Biochemist: This site mixes tyrosine rings with positively charged side chains and polar loops, so a binder must cover greasy surface without stranding polar groups. The target is a DUF1801 domain-containing protein from Rhodobacterales.

Target sequence: MAKTTQKTNATQPTNATQPTQADPRAFCNSVTHPGRREDALRLLDLFSKTTGYAPTMWAPSIIGFGRYHYTYASGREGDHLATGFSPRKANMVVYIMPGYTDFSHILARLGPHKLGKSCLYLGRLSKIDEAVLAELIRAGLEDLATRWAIHPQ

Starting minibinder: MKPVKDMTFDELEALVNRLVKEGRAKEALKIIDEYLDYHPENQEAWVRLVILQDYIFEQEEKELQ

Modelled complex:
């Protein structure tokens, strides 16, 4: 039994702790920029194949694959997507790692990218090695699994 | 003012929420980023960072419409 039910309060900008009912493929098809749309559809398939999980929508624009439940000694707990991506105007955002594991040995082979604390920023997928991206996705899931159980959805 | 490294997550969240309410979401993002340098094991802080970053993306993209 959870000691504390953690909810996004009224001051939080979005609630990304639960998937929505929206259709991920419909969302990808709704992306207006043709290059971003093409890449979103490619990532939808790449993540599905690489993870073996069905896609779910988290927040308005995040497509997630897998879910984990985290807990703290304080009794606080929550759920989040295990990995995923978000097609944004300026970048393709990829959510692979919680930001504290060094994947530089994989990233060095990926192609052009920017590394954020919680995500990876890509331009066009044609400029990167998709097999290396799949390797990174798997490595990120494997690392996360050492800390939290990962569920298909 | 208490150093970010010494904050509990509740204190961090309260500060972040206040800054967002004041329209200073990017400053809040930097504060969470610093917190995670000292508390990389705090998964709730990682989740909050993702949520805040997504909020900032949404706001910036709305301003371009």
């Amino acid at each position: 039994m959870a000691k504390t039910t953690q909810k996004t309060n009224a001051t939080q900008p979005t609630n990304a702790t639960q998937p929505t009912q929206a259709d991920p493929r419909a969302f990808c098809n709704s992306v207006t920029h043709p290059g971003r749309r093409e890449d979103a559809l490619r990532l939808l398939d790449l993540f599905s194949k690489t993870t073996g999980y069905a896609p779910t929508m988290w927040a308005p624009s995040i497509i997630g694959f897998g879910r984990y439940h985290y807990t703290y000694a304080s009794g606080r707990e929550g759920d989040h997507l295990a990995t995923g991506f978000s097609p944004r105007k300026a970048n393709m955002v990829v959510y692979i790692m919680p930001g504290y594991t060094d994947f530089s040995h994989i990233l060095a082979r990926l192609g052009p990218h920017k590394l954020g604390k919680s995500c990876l920023y890509l331009g066009r997928l044609s400029k990167i090695d998709e097999a290396v991206l799949a390797e990174l996705i798997r490595a990120g899931l494997e690392d996360l699994a050492t800390r939290w159980a990962i569920h298909p959805q | 003012m208490k150093p970010v490294k010494d904050m509990t997550f509740d204190e961090l969240e309260a500060l972040v929420n206040r800054l967002v309410k004041e329209g200073r979401a990017k400053e809040a993002l930097k504060i969470i980023d610093e917190y995670l340098d000292y508390h990389p094991e705090n998964q709730e802080a990682w989740v909050r960072l993702v949520i805040l970053q997504d909020y900032i993306f949404e706001q910036e993209e709305k301003e371009l419409q």

Structural biologist: Every structure and binding effect we discuss is computed, not measured. Replacements are always in the binder, and each variant is compared with the parent, the best design so far.

Biochemist: In binder helix 3, F57 packs against target R88, V93 and Y121, while E58 bonds to target S61 and R88. What does F57Y+E58D do?

Structural biologist: It is predicted to destabilize the complex greatly. Y57 hydrogen-bonds to Y121 but leaves V93; D58 keeps the R88 salt bridge but loses S61. Either the added hydroxyl or the shorter acid could be responsible.

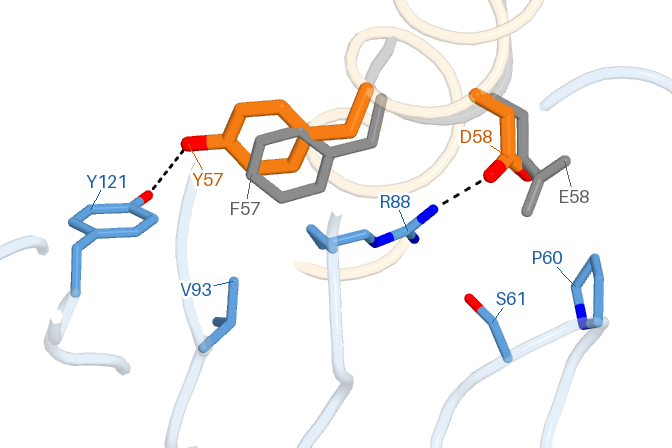
F57Y+E58D near target S61, R88, V93 and Y121, with old side chains gray, new ones orange and target residues blue. In every panel, a dashed line is a polar contact in that particular model; the discussion ignores those that don't recur across predictions.

Biochemist: E44, also in helix 3, touches target Y72 and makes a backbone hydrogen bond there. And E44L?

Structural biologist: It is predicted to be tolerated, without clear gain, so the parent stays. Leucine lies against target Y70, Y72 and R76, perhaps trading the bond for comparable packing.

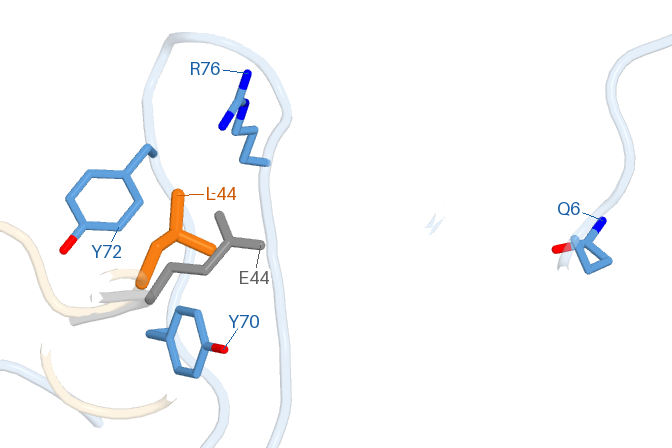
E44L beside target Y70, Y72 and R76.

Biochemist: The binder's loop residue P40 rests on target Y100. What about P40I?

Structural biologist: The variant is far less likely to bind, by the model, and cannot be placed reliably. Proline's rigidity may shape the turn into helix 3.

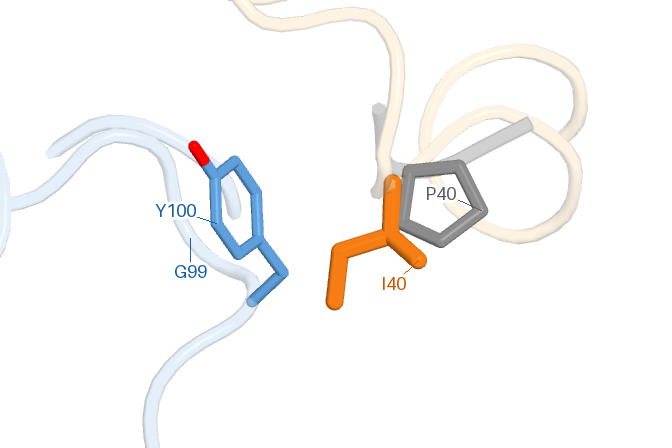
P40I, overlaid on the parent's pose, near target G99 and Y100.

Biochemist: W46Y+F57L changes the helix 3 tryptophan lying against target G99, Y100 and K117, plus the ring beside target R88, V93 and Y121.

Structural biologist: Predicted affinity decreases. Y46 keeps those partners, but L57 retains only R88, which suggests lost packing at 57 without clearing the tyrosine.

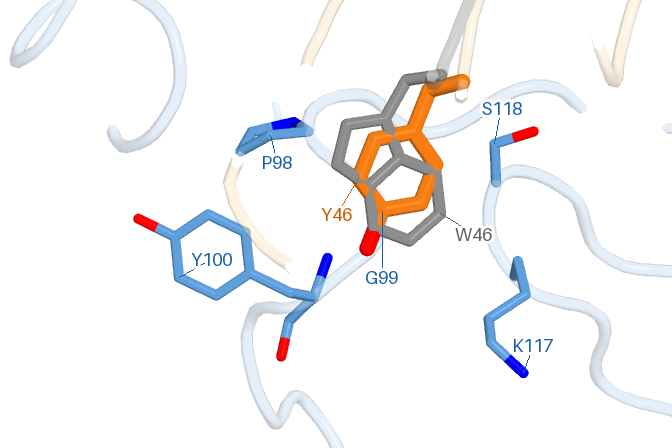
W46Y beside target G99, Y100 and K117.

Biochemist: L36, in helix 2, leans on target K117; Y55, in helix 3, has no steady partner. How does L36N+Y55F fare?

Structural biologist: It is predicted to be severely damaging, and no dependable pose emerges. Asparagine may cover lysine's hydrocarbon stem poorly, but the replacements cannot be separated.

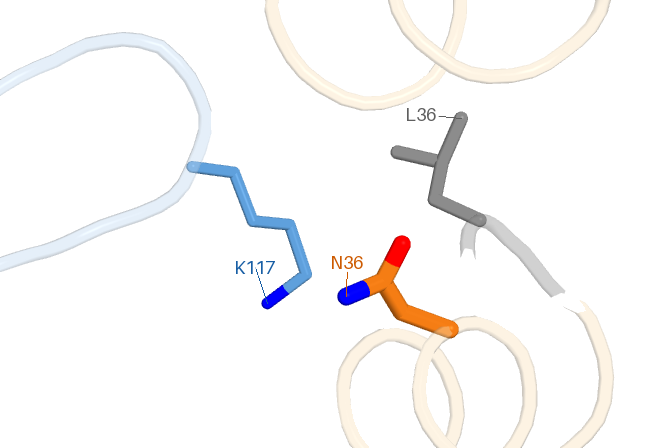
L36N near target K117.

Biochemist: I51, in helix 3, meets target P13 and A16. What happens with I51S?

Structural biologist: It is predicted to bind much worse, with its placement uncertain. Small, polar serine probably cannot cover this nonpolar stretch of target loop.

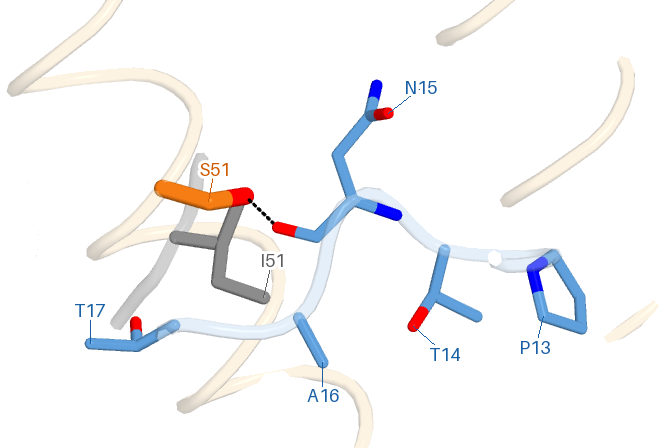
I51S near target P13 and A16.

Biochemist: And W46Y+E58M, altering the contacts with target G99, Y100 and K117, and with S61 and R88?

Structural biologist: The pair is predicted to destabilize the complex. Y46 adds a hydrogen bond to the G99 backbone, while M58 settles on target P60. Both binder 58 and E61 lose their R88 salt bridges, which may outweigh that bond.

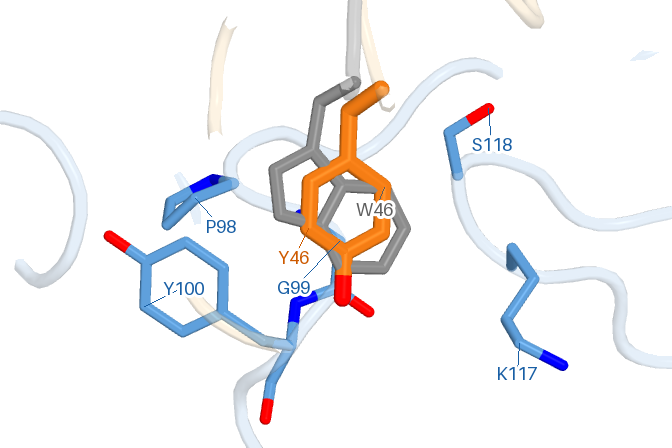
W46Y near target G99, Y100, K117 and S118.

Biochemist: V47, in helix 3, touches target Y70. What does V47I do?

Structural biologist: Predicted affinity increases, making this the parent. Isoleucine reaches target Y68, Y70 and Y72, so its extra carbon seems to fill space among the rings.

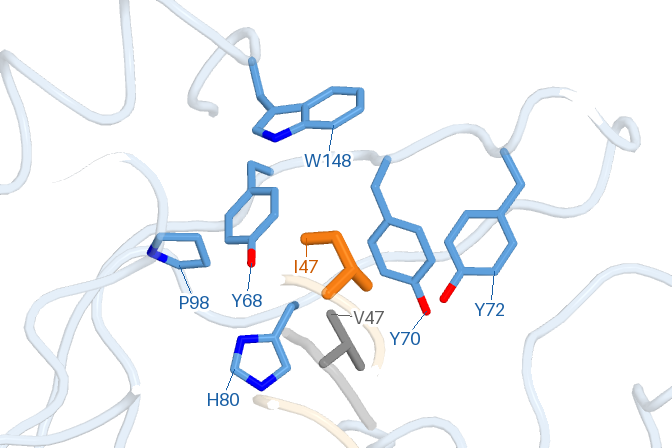
V47I among target Y68, Y70 and Y72.

Biochemist: R48, in helix 3, grazes target T14 and Y72; F57 now also meets target Y95 and C119. What about R48N+F57L?

Structural biologist: That is predicted to bind far worse. The binder shifts, N48 meets target R76, and L57 only brushes R88 and Y121. Losing the ring plausibly contributes.

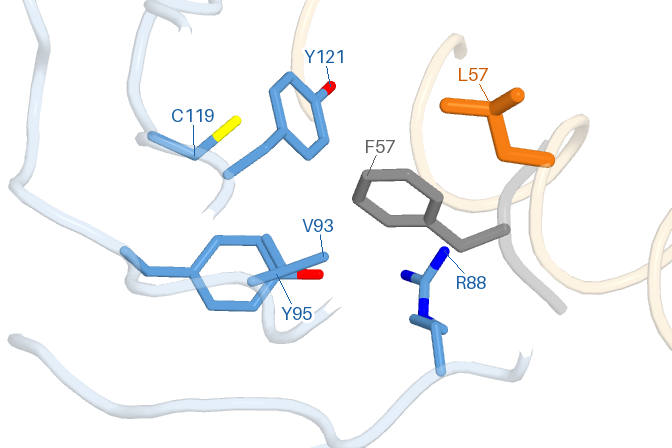
F57L near target R88, V93, Y95 and Y121.

Biochemist: Q43, early in helix 3, lies against target R147. How does Q43E fare?

Structural biologist: It is predicted to be very damaging. E43 forms a salt bridge with R147, but the binder moves, parting its F9 from target Y72 and its N17 from target T14. The ion pair apparently cannot repay that rearrangement.

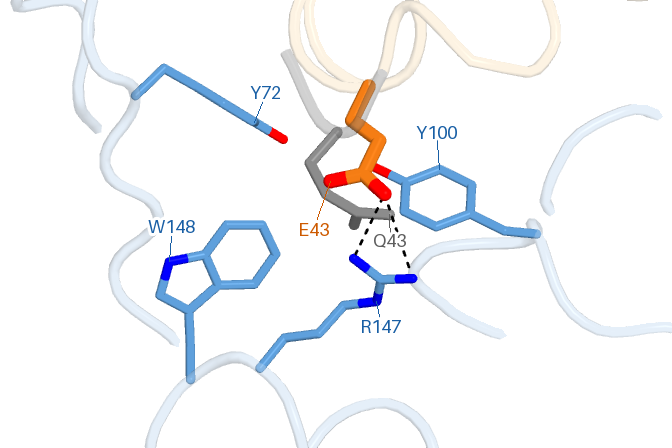
Q43E near target Y72, Y100 and R147.

Biochemist: L36Y+E44K changes the leucine on target K117 and the glutamate that touches target Y72 and bonds to the A73 backbone.

Structural biologist: By the model, binding becomes much less likely, and the pose is unresolved. Tyrosine might crowd K117, or lysine might repel nearby target R76.

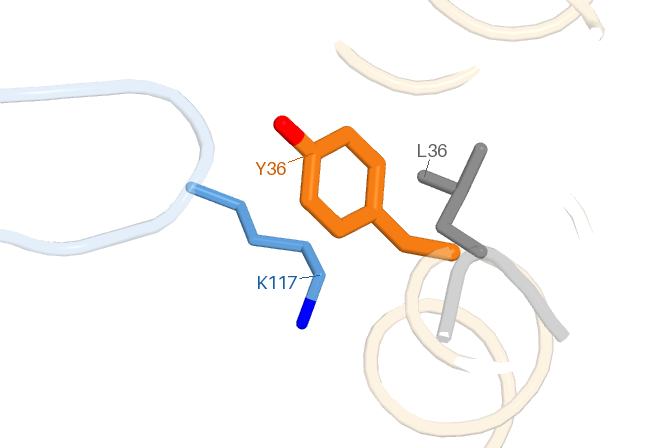
L36Y, overlaid on the parent's pose, near target K117.

Biochemist: I47 sits among target Y68, Y70 and Y72. And I47R?

Structural biologist: Predicted affinity falls sharply. Arginine hydrogen-bonds to Y68 and reaches target H80, but abandons Y72. Burying a charge among these rings is probably costly.

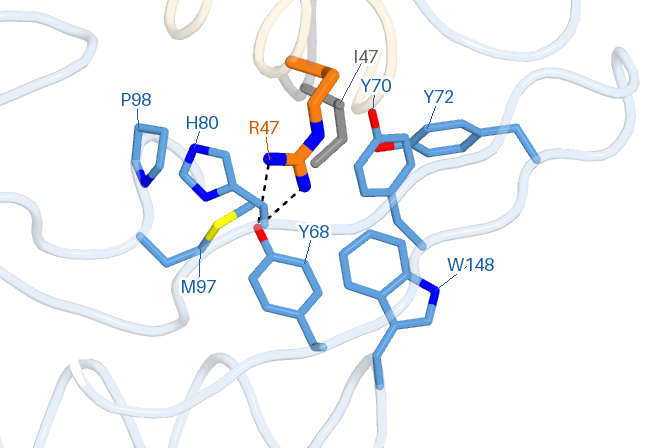
I47R among target Y68, Y70, Y72 and H80.

Biochemist: In helix 3, L49 touches target K117, and D54 hydrogen-bonds to target T17, H80 and Y95. What does L49H+D54N do?

Structural biologist: It is predicted to stabilize the complex and becomes the parent. H49 keeps K117 and hydrogen-bonds to target S118, while binder V50 gains contact with S118 and Y95. N54 preserves the aspartate's bonds, perhaps with less cost of burial. Neither replacement earns the credit alone.

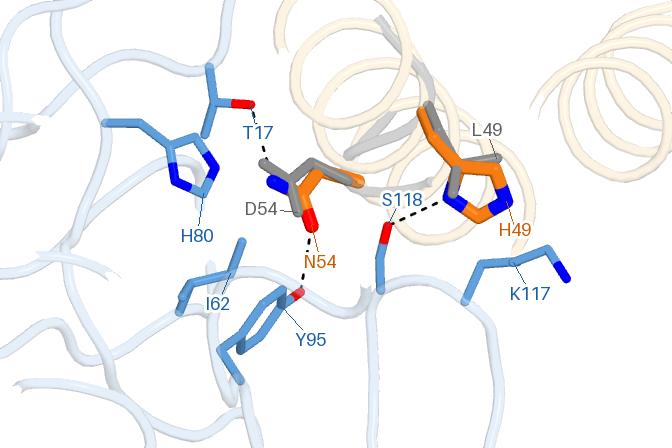
L49H+D54N near target T17, H80, Y95, K117 and S118.

Biochemist: R48A+V50A trims the arginine skimming target T14 and Y72, and the valine nestled against target H80, Y95, M97 and S118.

Structural biologist: The variant is predicted to bind far worse. Both alanines make only glancing contact. A gap at 50 seems likely, though R48 may also matter.

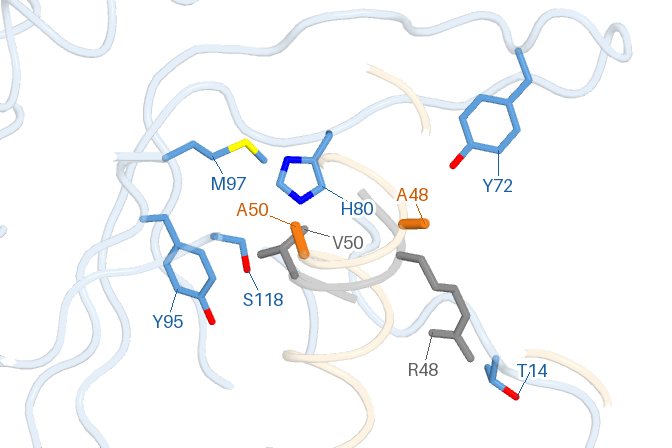
R48A+V50A near target Y72, H80, Y95 and M97.

Biochemist: I47 touches the target's tyrosine cluster and W148, and H49 contacts target K117 and S118. What about restoring the originals, I47V+H49L?

Structural biologist: Predicted affinity drops. V47 loses target Y68, and L49 touches S118 without hydrogen-bonding. N54 by itself appears insufficient to sustain the gains.

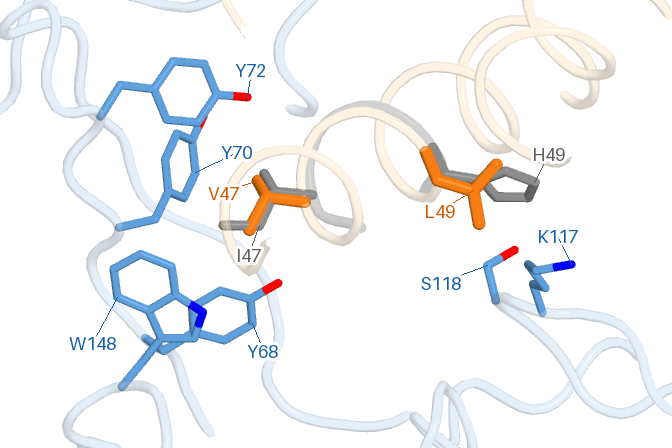
I47V+H49L near target Y68, Y70, K117 and S118.

Biochemist: E13, in helix 1, forms a salt bridge with target R76, and W46 still covers target G99, Y100 and K117. And E13Q+W46Y?

Structural biologist: It is predicted to be damaging. The binder shifts, and Q13 exchanges the bridge for contact with target P13. Y46 keeps its neighbors and adds S118, so the lost charge is a suspect, although W46Y never appears alone.

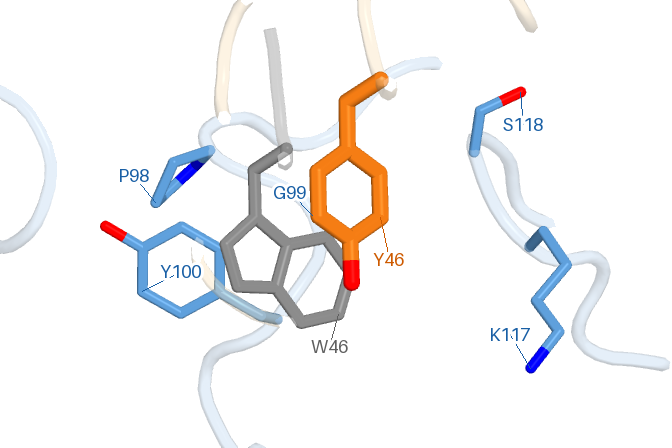
W46Y beside target G99, Y100, K117 and S118.

Biochemist: F57 lies against target R88, V93 and Y121. What does F57L do by itself?

Structural biologist: It is less likely to bind, by the model. Leucine keeps V93 and a backbone hydrogen bond to R88, but stops packing against R88 and Y121. A flat ring probably spans them better.

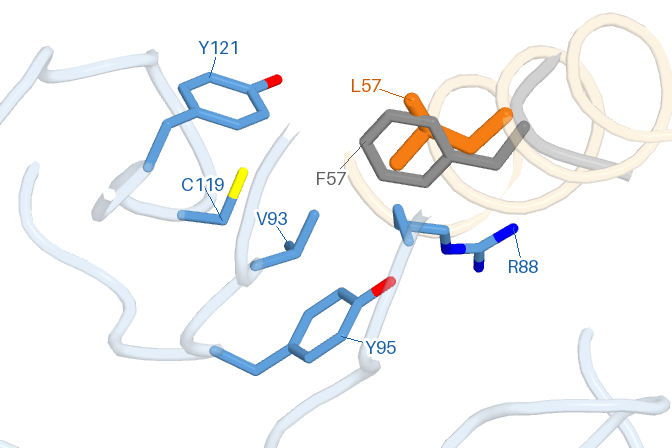
F57L beside target R88, V93 and Y121.

Biochemist: And L36W+F57D, changing that same ring and the leucine on target K117?

Structural biologist: The combination is predicted to destabilize the complex severely. W36 still touches K117, but binder W46 loses it, and D57 scarcely reaches target R88. Crowding and lost aromatic packing may both contribute.

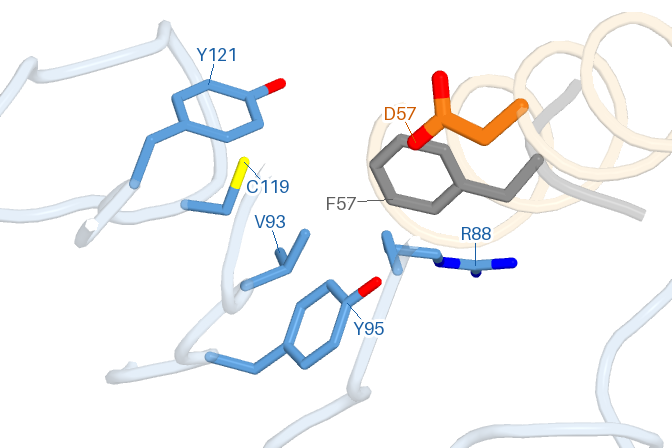
F57D near target R88, V93 and Y121.

Biochemist: Which design comes out best overall?

Structural biologist: The one carrying V47I+L49H+D54N, predicted to bind far better than the start, with a confidently modelled interface.

Final minibinder: MKPVKDMTFDELEALVNRLVKEGRAKEALKIIDEYLDYHPENQEAWIRHVILQNYIFEQEEKELQ

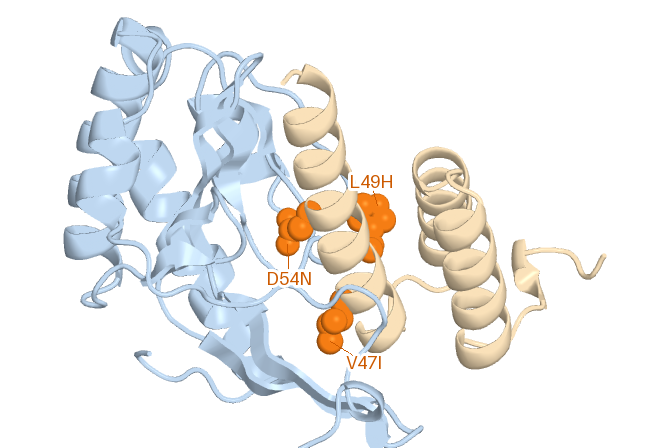
The final complex, with the target pale blue, the binder pale orange and side chains differing from the start as orange spheres.

Biochemist: So what does this target want?

Structural biologist: The predictions favor close nonpolar packing along binder helix 3: isoleucine at 47 among the target's tyrosines, isoleucine at 51 on target P13 and A16, and phenylalanine at 57 across target R88, V93 and Y121. They also favor P40 in the preceding loop and neutral Q43. Histidine at 49 and asparagine at 54 are favored as a pair, supplying hydrogen bonds to target S118 and to T17, H80 and Y95.

Evidence for keeping binder L36, W46, R48, V50 and the acids E13 and E58 comes only from combined replacements, while position 44 accepts leucine. Avoid shrinking the nonpolar anchors or adding charge at 43 or 47, even when the model offers a new salt bridge or hydrogen bond in return.